The surface this binder covers is mostly hydrophobic, with a few charges set into it. It is made of one face of a helix, a short strand with the loop leading into it, and a loop near the C-terminus of the target, the beta subunit of an aromatic-ring-hydroxylating dioxygenase from Alphaproteobacteria.

The target sequence is: MRLPGDRHSLARLLVLLRRADGHGAAGSGQVSEAEAKAAVADLLADYAALLDEDRLEDWLELFAEPCRYCILPRENADLGLPQPLMLCENKAMLSDRVVALRRANIFNIHRDRHLVGGPRIRRLGSDTWSLEASYAVYQTDTEGQSRLFSVGSYRDQVVFQAGRPLFRDKLVLADTAAIPTLLATPL

The starting design, a 63-residue minibinder, is: MNFEEIKREFQYIVENAKDEEDFKRRAEEVRKRVESEEDLVFYKIFYQDALLLFRYKKRLRGR

Backbone model:
């Protein structure tokens, strides 16, 4: 694992904040809709990159307090059934999962690659935005064989706090059947 | 009981429990063998993941 003080995640967070605050010298503190949408899109890009880079501690900092992370099978969503495959109802539960992944000395015996479609981003309120995108996660094993692991869509809610976009609610609508292993890396 | 043993126990429970009451009963037997605070954290996470997977698989089988 790379050193926790690597600052890659901080540098990416600072870039996000700079983008969100890029609307000129008027001193109003507001960013344009275009600048806010760009910052929200970059949040999703950072989400995917941090997971693929096994930077779970930095990935956790992309979430607001409180937050929600839910993986729901598309079939259940279509039928109005609330049964998820994974549910963290706050940031502490996400943090516990990150700690468990680190402390179990689980080698990631595969490499993840997120392919994320161009997001559709809409304002919901003064500091709240929706974010929808398609995703595919490929996994490549130690022999170099890549396979599709999961495909579906994100239906997220993002809030700005102190000029910084953070996930308030990440809903992963998974087209792919059940996650094959317990305590899997987030999608 | 270490991380891998807890994982295997819950994999078995997901595949073999008759219903949620049986799931809970089997999980409590696993709990009794978890001794360290760190392993208790793993137990709680596996319990949640396994229960959710069990419910999903049971719905598919009980159609």
């Amino acid at each position: 694992m790379r050193l926790p003080g690597d600052r890659h995640s901080l540098a990416r967070l600072l870039v996000l904040l700079r983008r969100a605050d890029g609307h000129g010298a008027a001193g109003s503190g507001q960013v344009s809709e275009a600048e806010a949408k760009a910052a929200v899109a970059d949040l999703l890009a950072d989400y995917a990159a941090l997971l693929d880079e096994d930077r779970l501690e930095d990935w956790l900092e992309l979430f607001a307090e409180p937050c929600r992370y839910c993986i729901l099978p598309r079939e259940n969503a279509d039928l109005g059934l609330p049964q998820p495959l994974m549910l963290c109802e706050n940031k502490a539960m996400l943090s516990d999962r990150v700690v468990a992944l680190r402390r179990a000395n689980i080698f990631n015996i595969h490499r993840d690659r997120h392919l994320v479609g161009g997001p559709r981003i809409r304002r919901l309120g003064s500091d709240t935005w929706s974010l929808e995108a398609s995703y595919a996660v490929y996994q490549t094993d130690t022999e170099g064989q890549s396979r599709l692991f999961s495909v579906g869509s994100y239906r997220d809610q993002v809030v700005f706090q102190a000029g910084r976009p953070l996930f308030r609610d990440k809903l992963v609508l998974a087209d792919t059947a059940a996650i094959p292993t317990l305590l899997a890396t987030p999608l | 009981m270490n991380f891998e043993e807890i994982k295997r126990e819950f994999q078995y429970i997901v595949e073999n429990a008759k219903d949620e009451e049986d799931f809970k009963r089997r999980a409590e037997e696993v709990r009794k063998r978890v001794e360290s605070e760190e392993d208790l954290v793993f137990y709680k996470i596996f319990y949640q993941d396994a229960l959710l997977l069990f419910r999903y698989k049971k719905r598919l089988r009980g159609r």

All structures here are computed, and every outcome is a prediction about binding rather than a measurement. Residues numbered up to 63 below are the binder's, and higher numbers are the target's. The binder's third helix, which holds positions 38 to 59, lies across the site, with some help from its first helix. Each design is built on the baseline, the best design so far, and compared with it.

The first design is F10L/E38D. Binder Phe10, in the first helix, only grazes target Leu182, and Glu38 rests against target Arg103. It ranks about the same, so the baseline stays. Leu10 is just as distant, while Asp38 forms a salt bridge with Arg103. Any benefit may be offset elsewhere, as Phe46 leaves Leu182 and Leu183.

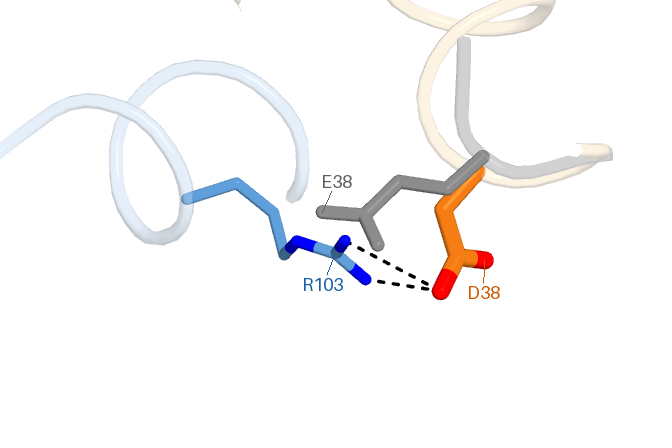
E38D beside target Arg103, with the old side chain in gray, the new one in orange and the target's residues in blue. Here and below, any dashes link polar atoms that lie close in one sampled model; the text follows the consensus of the predictions, so the two can differ.

E38A/R59H changes both ends of the contact helix: Glu38 by Arg103, and Arg59, which pairs with target Glu75, hydrogen-bonds to Asn76 and leans on Leu81. The ranking is essentially unchanged. Ala38 makes no lasting contact and His59 only brushes Asn76 and Leu81, though binder Asp39 now pairs with Arg103. These peripheral polar contacts seem replaceable or worth little.

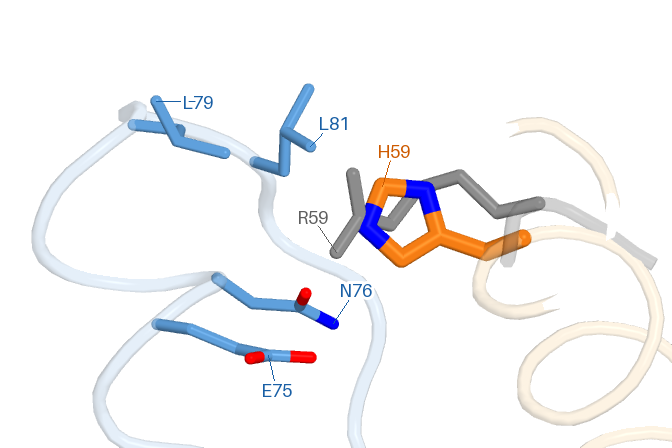
R59H with target Glu75, Asn76, Leu79 and Leu81.

In Q48F/L52M, both positions face the target's strand. Gln48 hydrogen-bonds to the backbone of Leu87, and Leu52 covers Pro84, Leu85 and Met86. The design ranks better and becomes the baseline. Phe48 takes over that nonpolar stretch, while Met52 shifts to Gln83 and Leu85. Added hydrophobic burial is plausible, but neither substitution is tested alone.

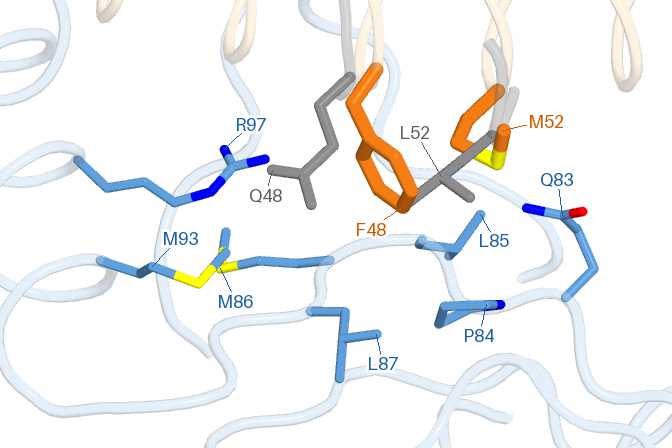
Q48F/L52M with target Gln83 through Leu87, Met93 and Arg97.

Next comes F3R/F46I/D49S/L53I. Phe3 sits on target Ala100, Arg103 and Ala104, Phe46 on Leu182 and Leu183, and Leu53 near Ile179 and Thr181. Asp49 pairs with Arg97 and hydrogen-bonds to the Ala184 backbone. The result ranks level with the baseline, which is kept. The binder, however, adopts a different pose: Arg3 is out of contact, and Ile46, Ser49 and Ile53 gather around target Pro82. The tie therefore says little about what the original pose tolerates.

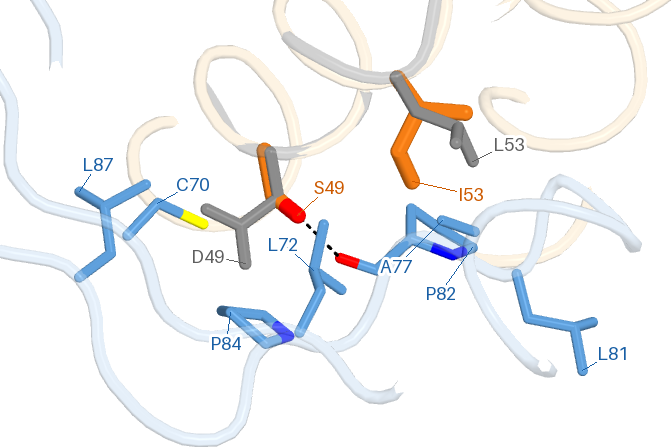
D49S/L53I near target Leu72, Ala77, Pro82 and Pro84, with the old binder laid onto the new pose.

I45F/F48N replaces Ile45, which lies against Asp96 and Arg97 on the target's helix, and Phe48 on the strand. This design ranks far worse. Phe45 reaches Arg97, Ala100 and Leu183, Asn48 makes only glancing contact with Leu87 and Met93, and Asp49 loses its bond to Ala184. Crowding by the new ring could be responsible, though position 48 changes too.

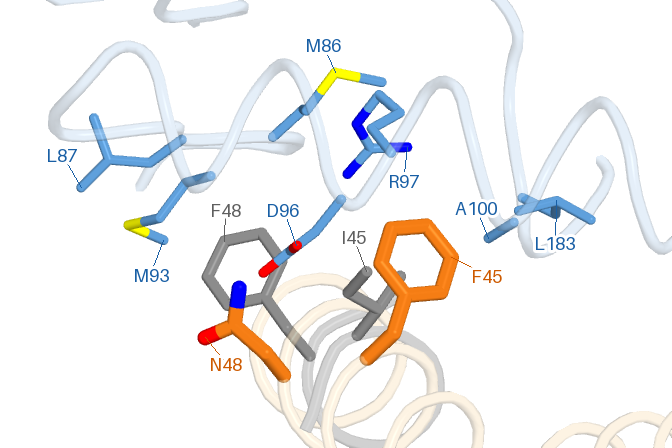
I45F/F48N with target Leu87, Met93, Asp96, Arg97, Ala100 and Leu183.

E4Y/I45W changes Ile45 again, along with Glu4, which just skims target Arg103. It too ranks far worse, and the binder cannot be placed reliably, so there are no new contacts to read. Tyr4 cannot be cleared, but two poor results with an aromatic at 45 suggest limited room against the target's helix.

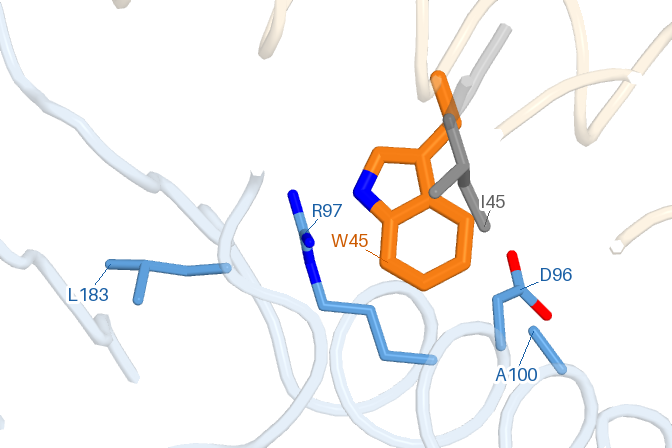
I45W with target Asp96, Arg97, Ala100 and Leu183.

In F42Y/K44R/I45V/L53M, Phe42 starts on target Val99, Ala100 and Arg103, and Ile45 on Asp96 and Arg97. Lys44 has no lasting partner, and Leu53 hardly reaches Ile179 and Thr181. The combination ranks better, and all four substitutions enter the baseline. Tyr42 keeps the old ring's neighbors, Arg44 forms a salt bridge with Asp96, Val45 adds Ala100, and Met53 extends along Pro180, Thr181 and Leu182. A smaller residue at 45 and longer reach at 44 and 53 may all improve the fit, but the credit cannot be divided.

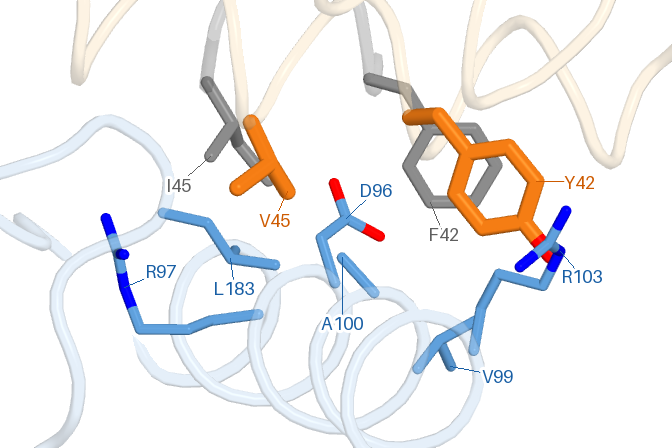
F42Y/I45V with target Asp96, Arg97, Val99, Ala100, Arg103 and Leu183.

Y56F/K57M removes the hydroxyl from Tyr56, which touches target Pro73, Leu85 and Pro180, and the charge from Lys57, on the fringe of Ile179. It ranks no differently and is set aside. Phe56 retains Leu85 and Pro180, Met57 has no stable contact, and Arg59 lets go of Glu75 and Asn76. The hydroxyl appears dispensable, as do those Arg59 contacts.

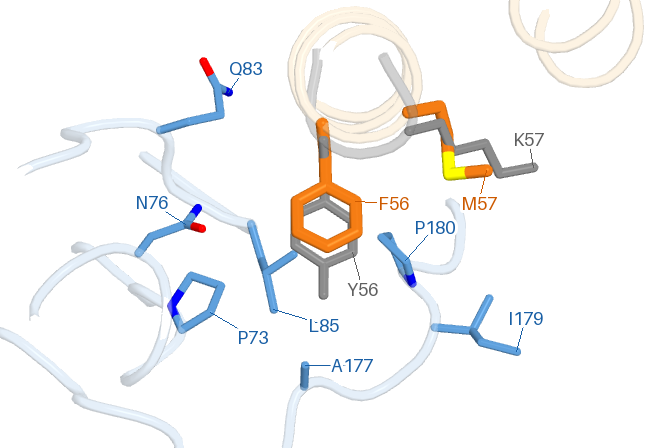
Y56F/K57M with target Pro73, Leu85, Ile179 and Pro180.

Y42I/F46I exchanges two rings for isoleucines: Tyr42 over target Val99, Ala100 and Arg103, and Phe46 against Leu182. The design ranks worse. Ile42 no longer reaches Val99, Ile46 scarcely meets Leu182, and Asp49 loses its Ala184 bond. The shorter side chains probably cover less of the target, and a new salt bridge from Glu38 to Arg103 does not make up the difference.

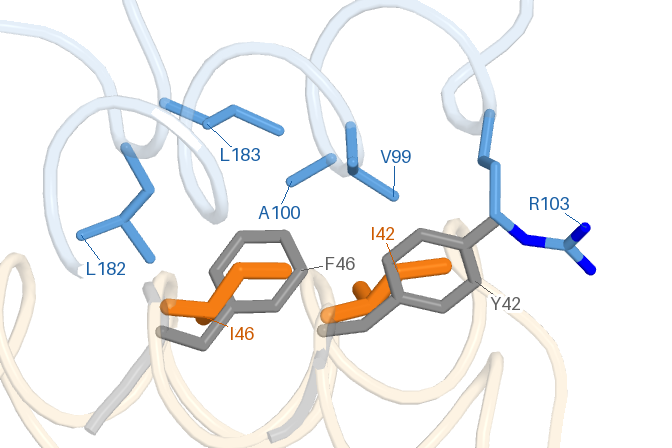
Y42I/F46I with target Val99, Ala100, Arg103, Leu182 and Leu183.

D49M/R55K alters Asp49, which pairs with target Arg97 and accepts hydrogen bonds from the backbone of Leu183 and Ala184, and Arg55, which lies against Gln83. It ranks far worse, and no dependable binding pose emerges. Lysine for arginine is conservative, so suspicion falls on Met49, which can neither balance the charge of Arg97 nor satisfy backbone NH groups as a carboxylate does.

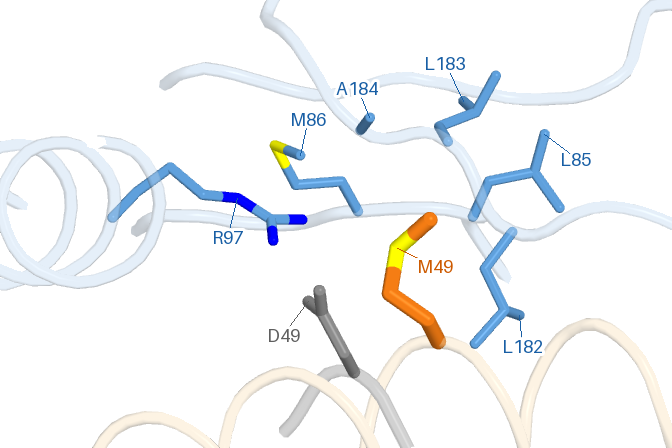
D49M with target Arg97 and Leu182 through Ala184.

F48N/M52L returns to the strand. In this baseline Phe48 touches only target Met93, and Met52 touches Pro84 and Leu85. The pair ranks better and is carried forward. Asn48 is only loosely against Met93, while Leu52 settles on Pro84 and Met86; these contacts do not clearly explain the gain. Since Asn48 is acceptable here, Phe45 becomes the likelier problem in I45F/F48N, although the surrounding sequence differs.

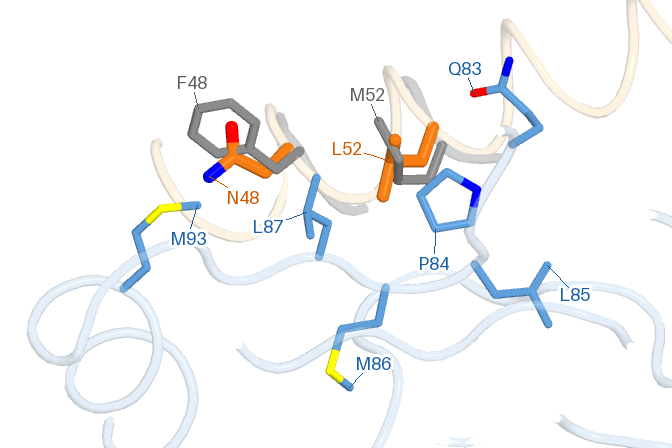
F48N/M52L with target Gln83 through Leu87 and Met93.

F3W/R44K/F46Y/M53L makes four conservative swaps. Phe3 spans target Arg103, Ala104 and Leu183, Arg44 pairs with Asp96, Phe46 meets Leu182, and Met53 runs along Pro180 to Leu182. Together they rank worse. Lys44 keeps the salt bridge and Tyr46 adds Leu183, but Trp3 holds only Ala104 and Leu53 only Pro180. The thinner contact at 3 and 53 is the likely cost.

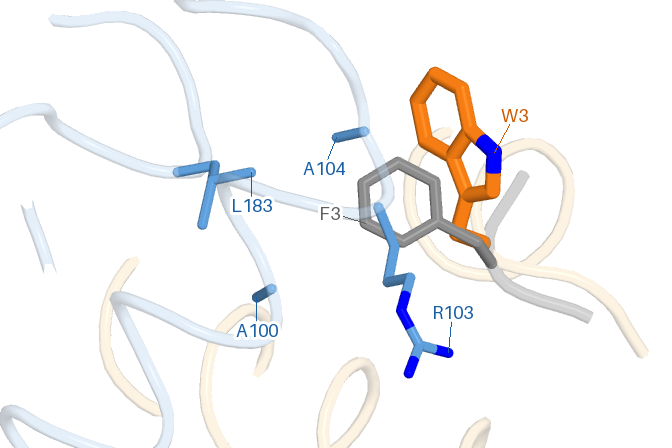
F3W with target Ala100, Arg103, Ala104 and Leu183.

With E4Q/L52E, the residues replaced are Glu4, at the edge of target Arg103, and Leu52, on Pro84 and Met86. The design ranks far worse than the baseline. Gln4 has no regular partner. Glu52 hydrogen-bonds to Gln83 but abandons the nonpolar patch, and Asp49 loses Ala184. A charged group is probably a poor match for this hydrophobic spot.

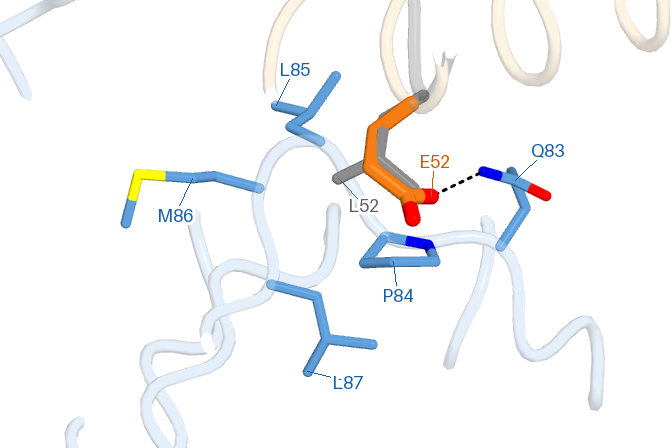
L52E with target Gln83 through Leu87.

F3L/F10V/V41I/R55E changes Phe3 on target Arg103, Ala104 and Leu183, and Val41 on Asp96 and Val99, plus Phe10 and Arg55, which only graze Leu182 and Gln83, respectively. This one ranks far worse. Leu3 retains just Arg103, while the other three keep their contacts. Tyr42 also slips off Val99 and Arg103, and Asp49 off Ala184. Losing the Phe3 ring may loosen this end of the interface, though the charge reversal at 55 could contribute.

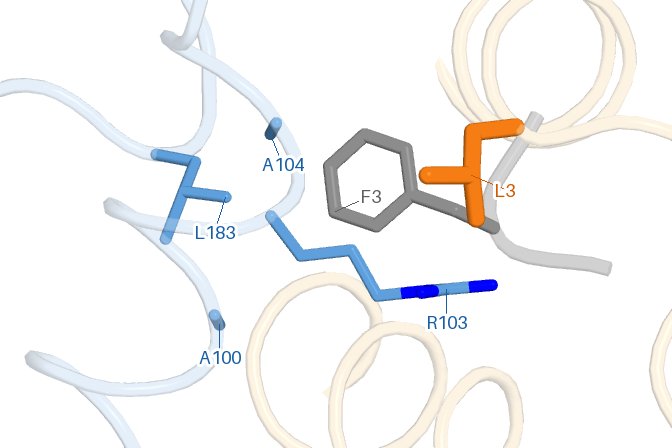
F3L with target Ala100, Arg103, Ala104 and Leu183.

R44Y/L52Y puts tyrosines in place of Arg44, the partner of target Asp96, and Leu52, over Pro84 and Met86. It ranks far worse. Tyr44 finds no consistent contact, so the salt bridge is gone. Tyr52 spreads from Pro84 to Leu87, yet Asp49 again loses Ala184, perhaps because the bulkier ring shifts the helix. Touching more residues need not mean fitting better.

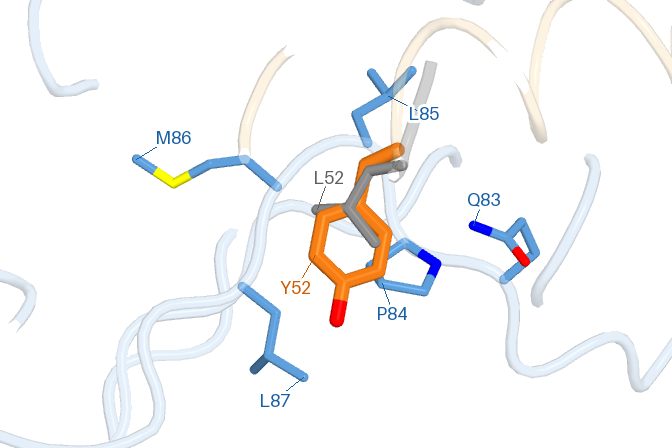
L52Y with target Gln83 through Leu87.

In F3Q/R59H, Phe3 again gives up its place on target Arg103, Ala104 and Leu183, and Arg59 its place on Leu81 and Gln83. The design ranks worse. Gln3 touches Ala104 and hydrogen-bonds to the Ala100 backbone, His59 keeps Leu81, and Tyr42 loses Val99. His59 appeared earlier without a net penalty, so the missing ring is the more probable cause.

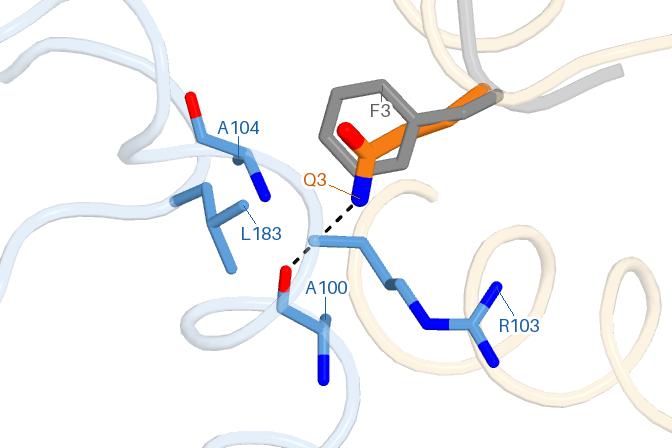
F3Q with target Ala100, Arg103, Ala104 and Leu183.

F3H/F10Y stays within the first helix, changing Phe3, with those same contacts, and Phe10, on the margin of target Leu182. It ranks far worse. His3 makes only faint contact with Ala104, Tyr10 remains marginal, and Tyr42 once more leaves Val99. A smaller, polar ring seems unable to replace phenylalanine, although Tyr10 might also disturb the binder's own packing.

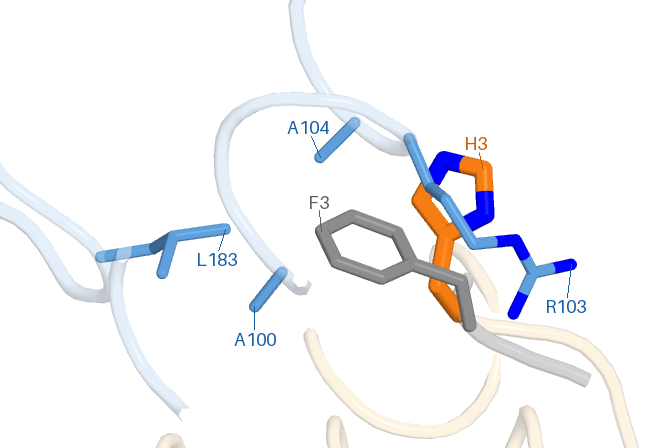
F3H with target Ala100, Arg103, Ala104 and Leu183.

E4D/K57Y involves two outlying residues: Glu4 skims target Arg103, and Lys57 has no persistent contact. The design ranks better and becomes the baseline. Asp4 stays at the edge of Arg103 and Tyr57 only brushes Ile179, so the contacts leave the improvement unexplained.

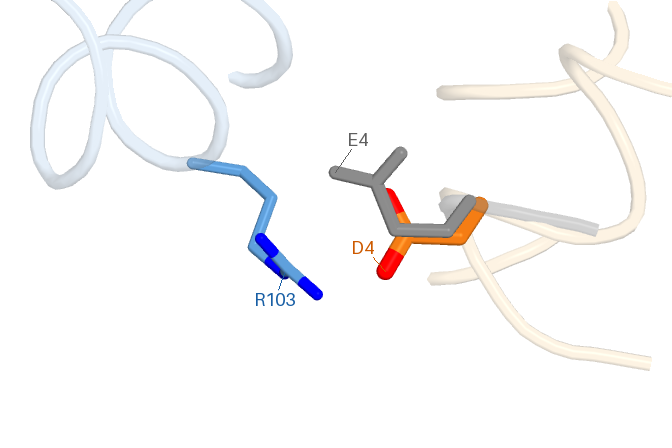
E4D beside target Arg103.

That design is the best overall. It ranks far better than the start and has a confidently predicted interface, in which Asn48 hydrogen-bonds to the backbone of target Leu87. It carries E4D/F42Y/K44R/I45V/Q48N/L53M/K57Y, with position 52 back at leucine.

Its sequence is: MNFDEIKREFQYIVENAKDEEDFKRRAEEVRKRVESEEDLVYYRVFYNDALLMFRYYKRLRGR

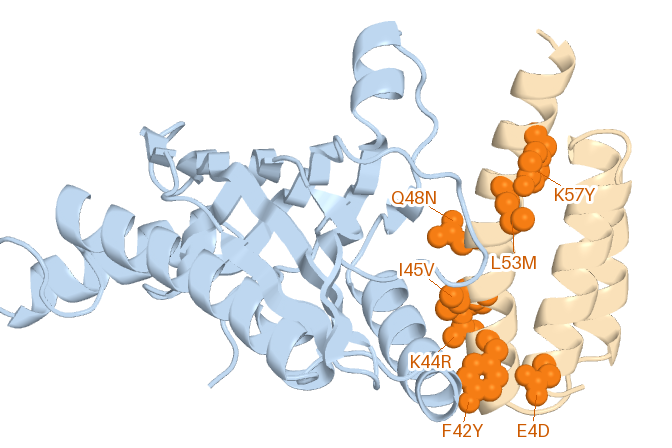
The whole final complex, with the target in pale blue, the binder in pale orange and the side chains that differ from the start as orange spheres.

For this pose, the predictions favor an aspartate at binder position 49, where it meets target Arg97 and the backbone of Leu183 and Ala184, surrounded by well-fitted hydrophobic side chains. Against the target's helix, they favor phenylalanine at 3, an aromatic at 42, compact aliphatics at 41 and 45, and a positive charge at 44 for Asp96. Along the C-terminal loop, they favor an aromatic at 46, methionine at 53 and a ring at 56. The strand suits leucine or methionine at 52, while 48 accepts either an amide or phenylalanine, depending on its neighbors.

The predictions argue against aromatics at 45, a charged or bulky residue at 52, a hydrophobic residue at 49, and replacing Phe3 or shrinking the rings at 42 and 46. Salt bridges from the peripheral positions 38 and 59 appear to add little. Because every design combines substitutions, these preferences are inferences, firmest where several designs agree, as at positions 3, 45 and 52.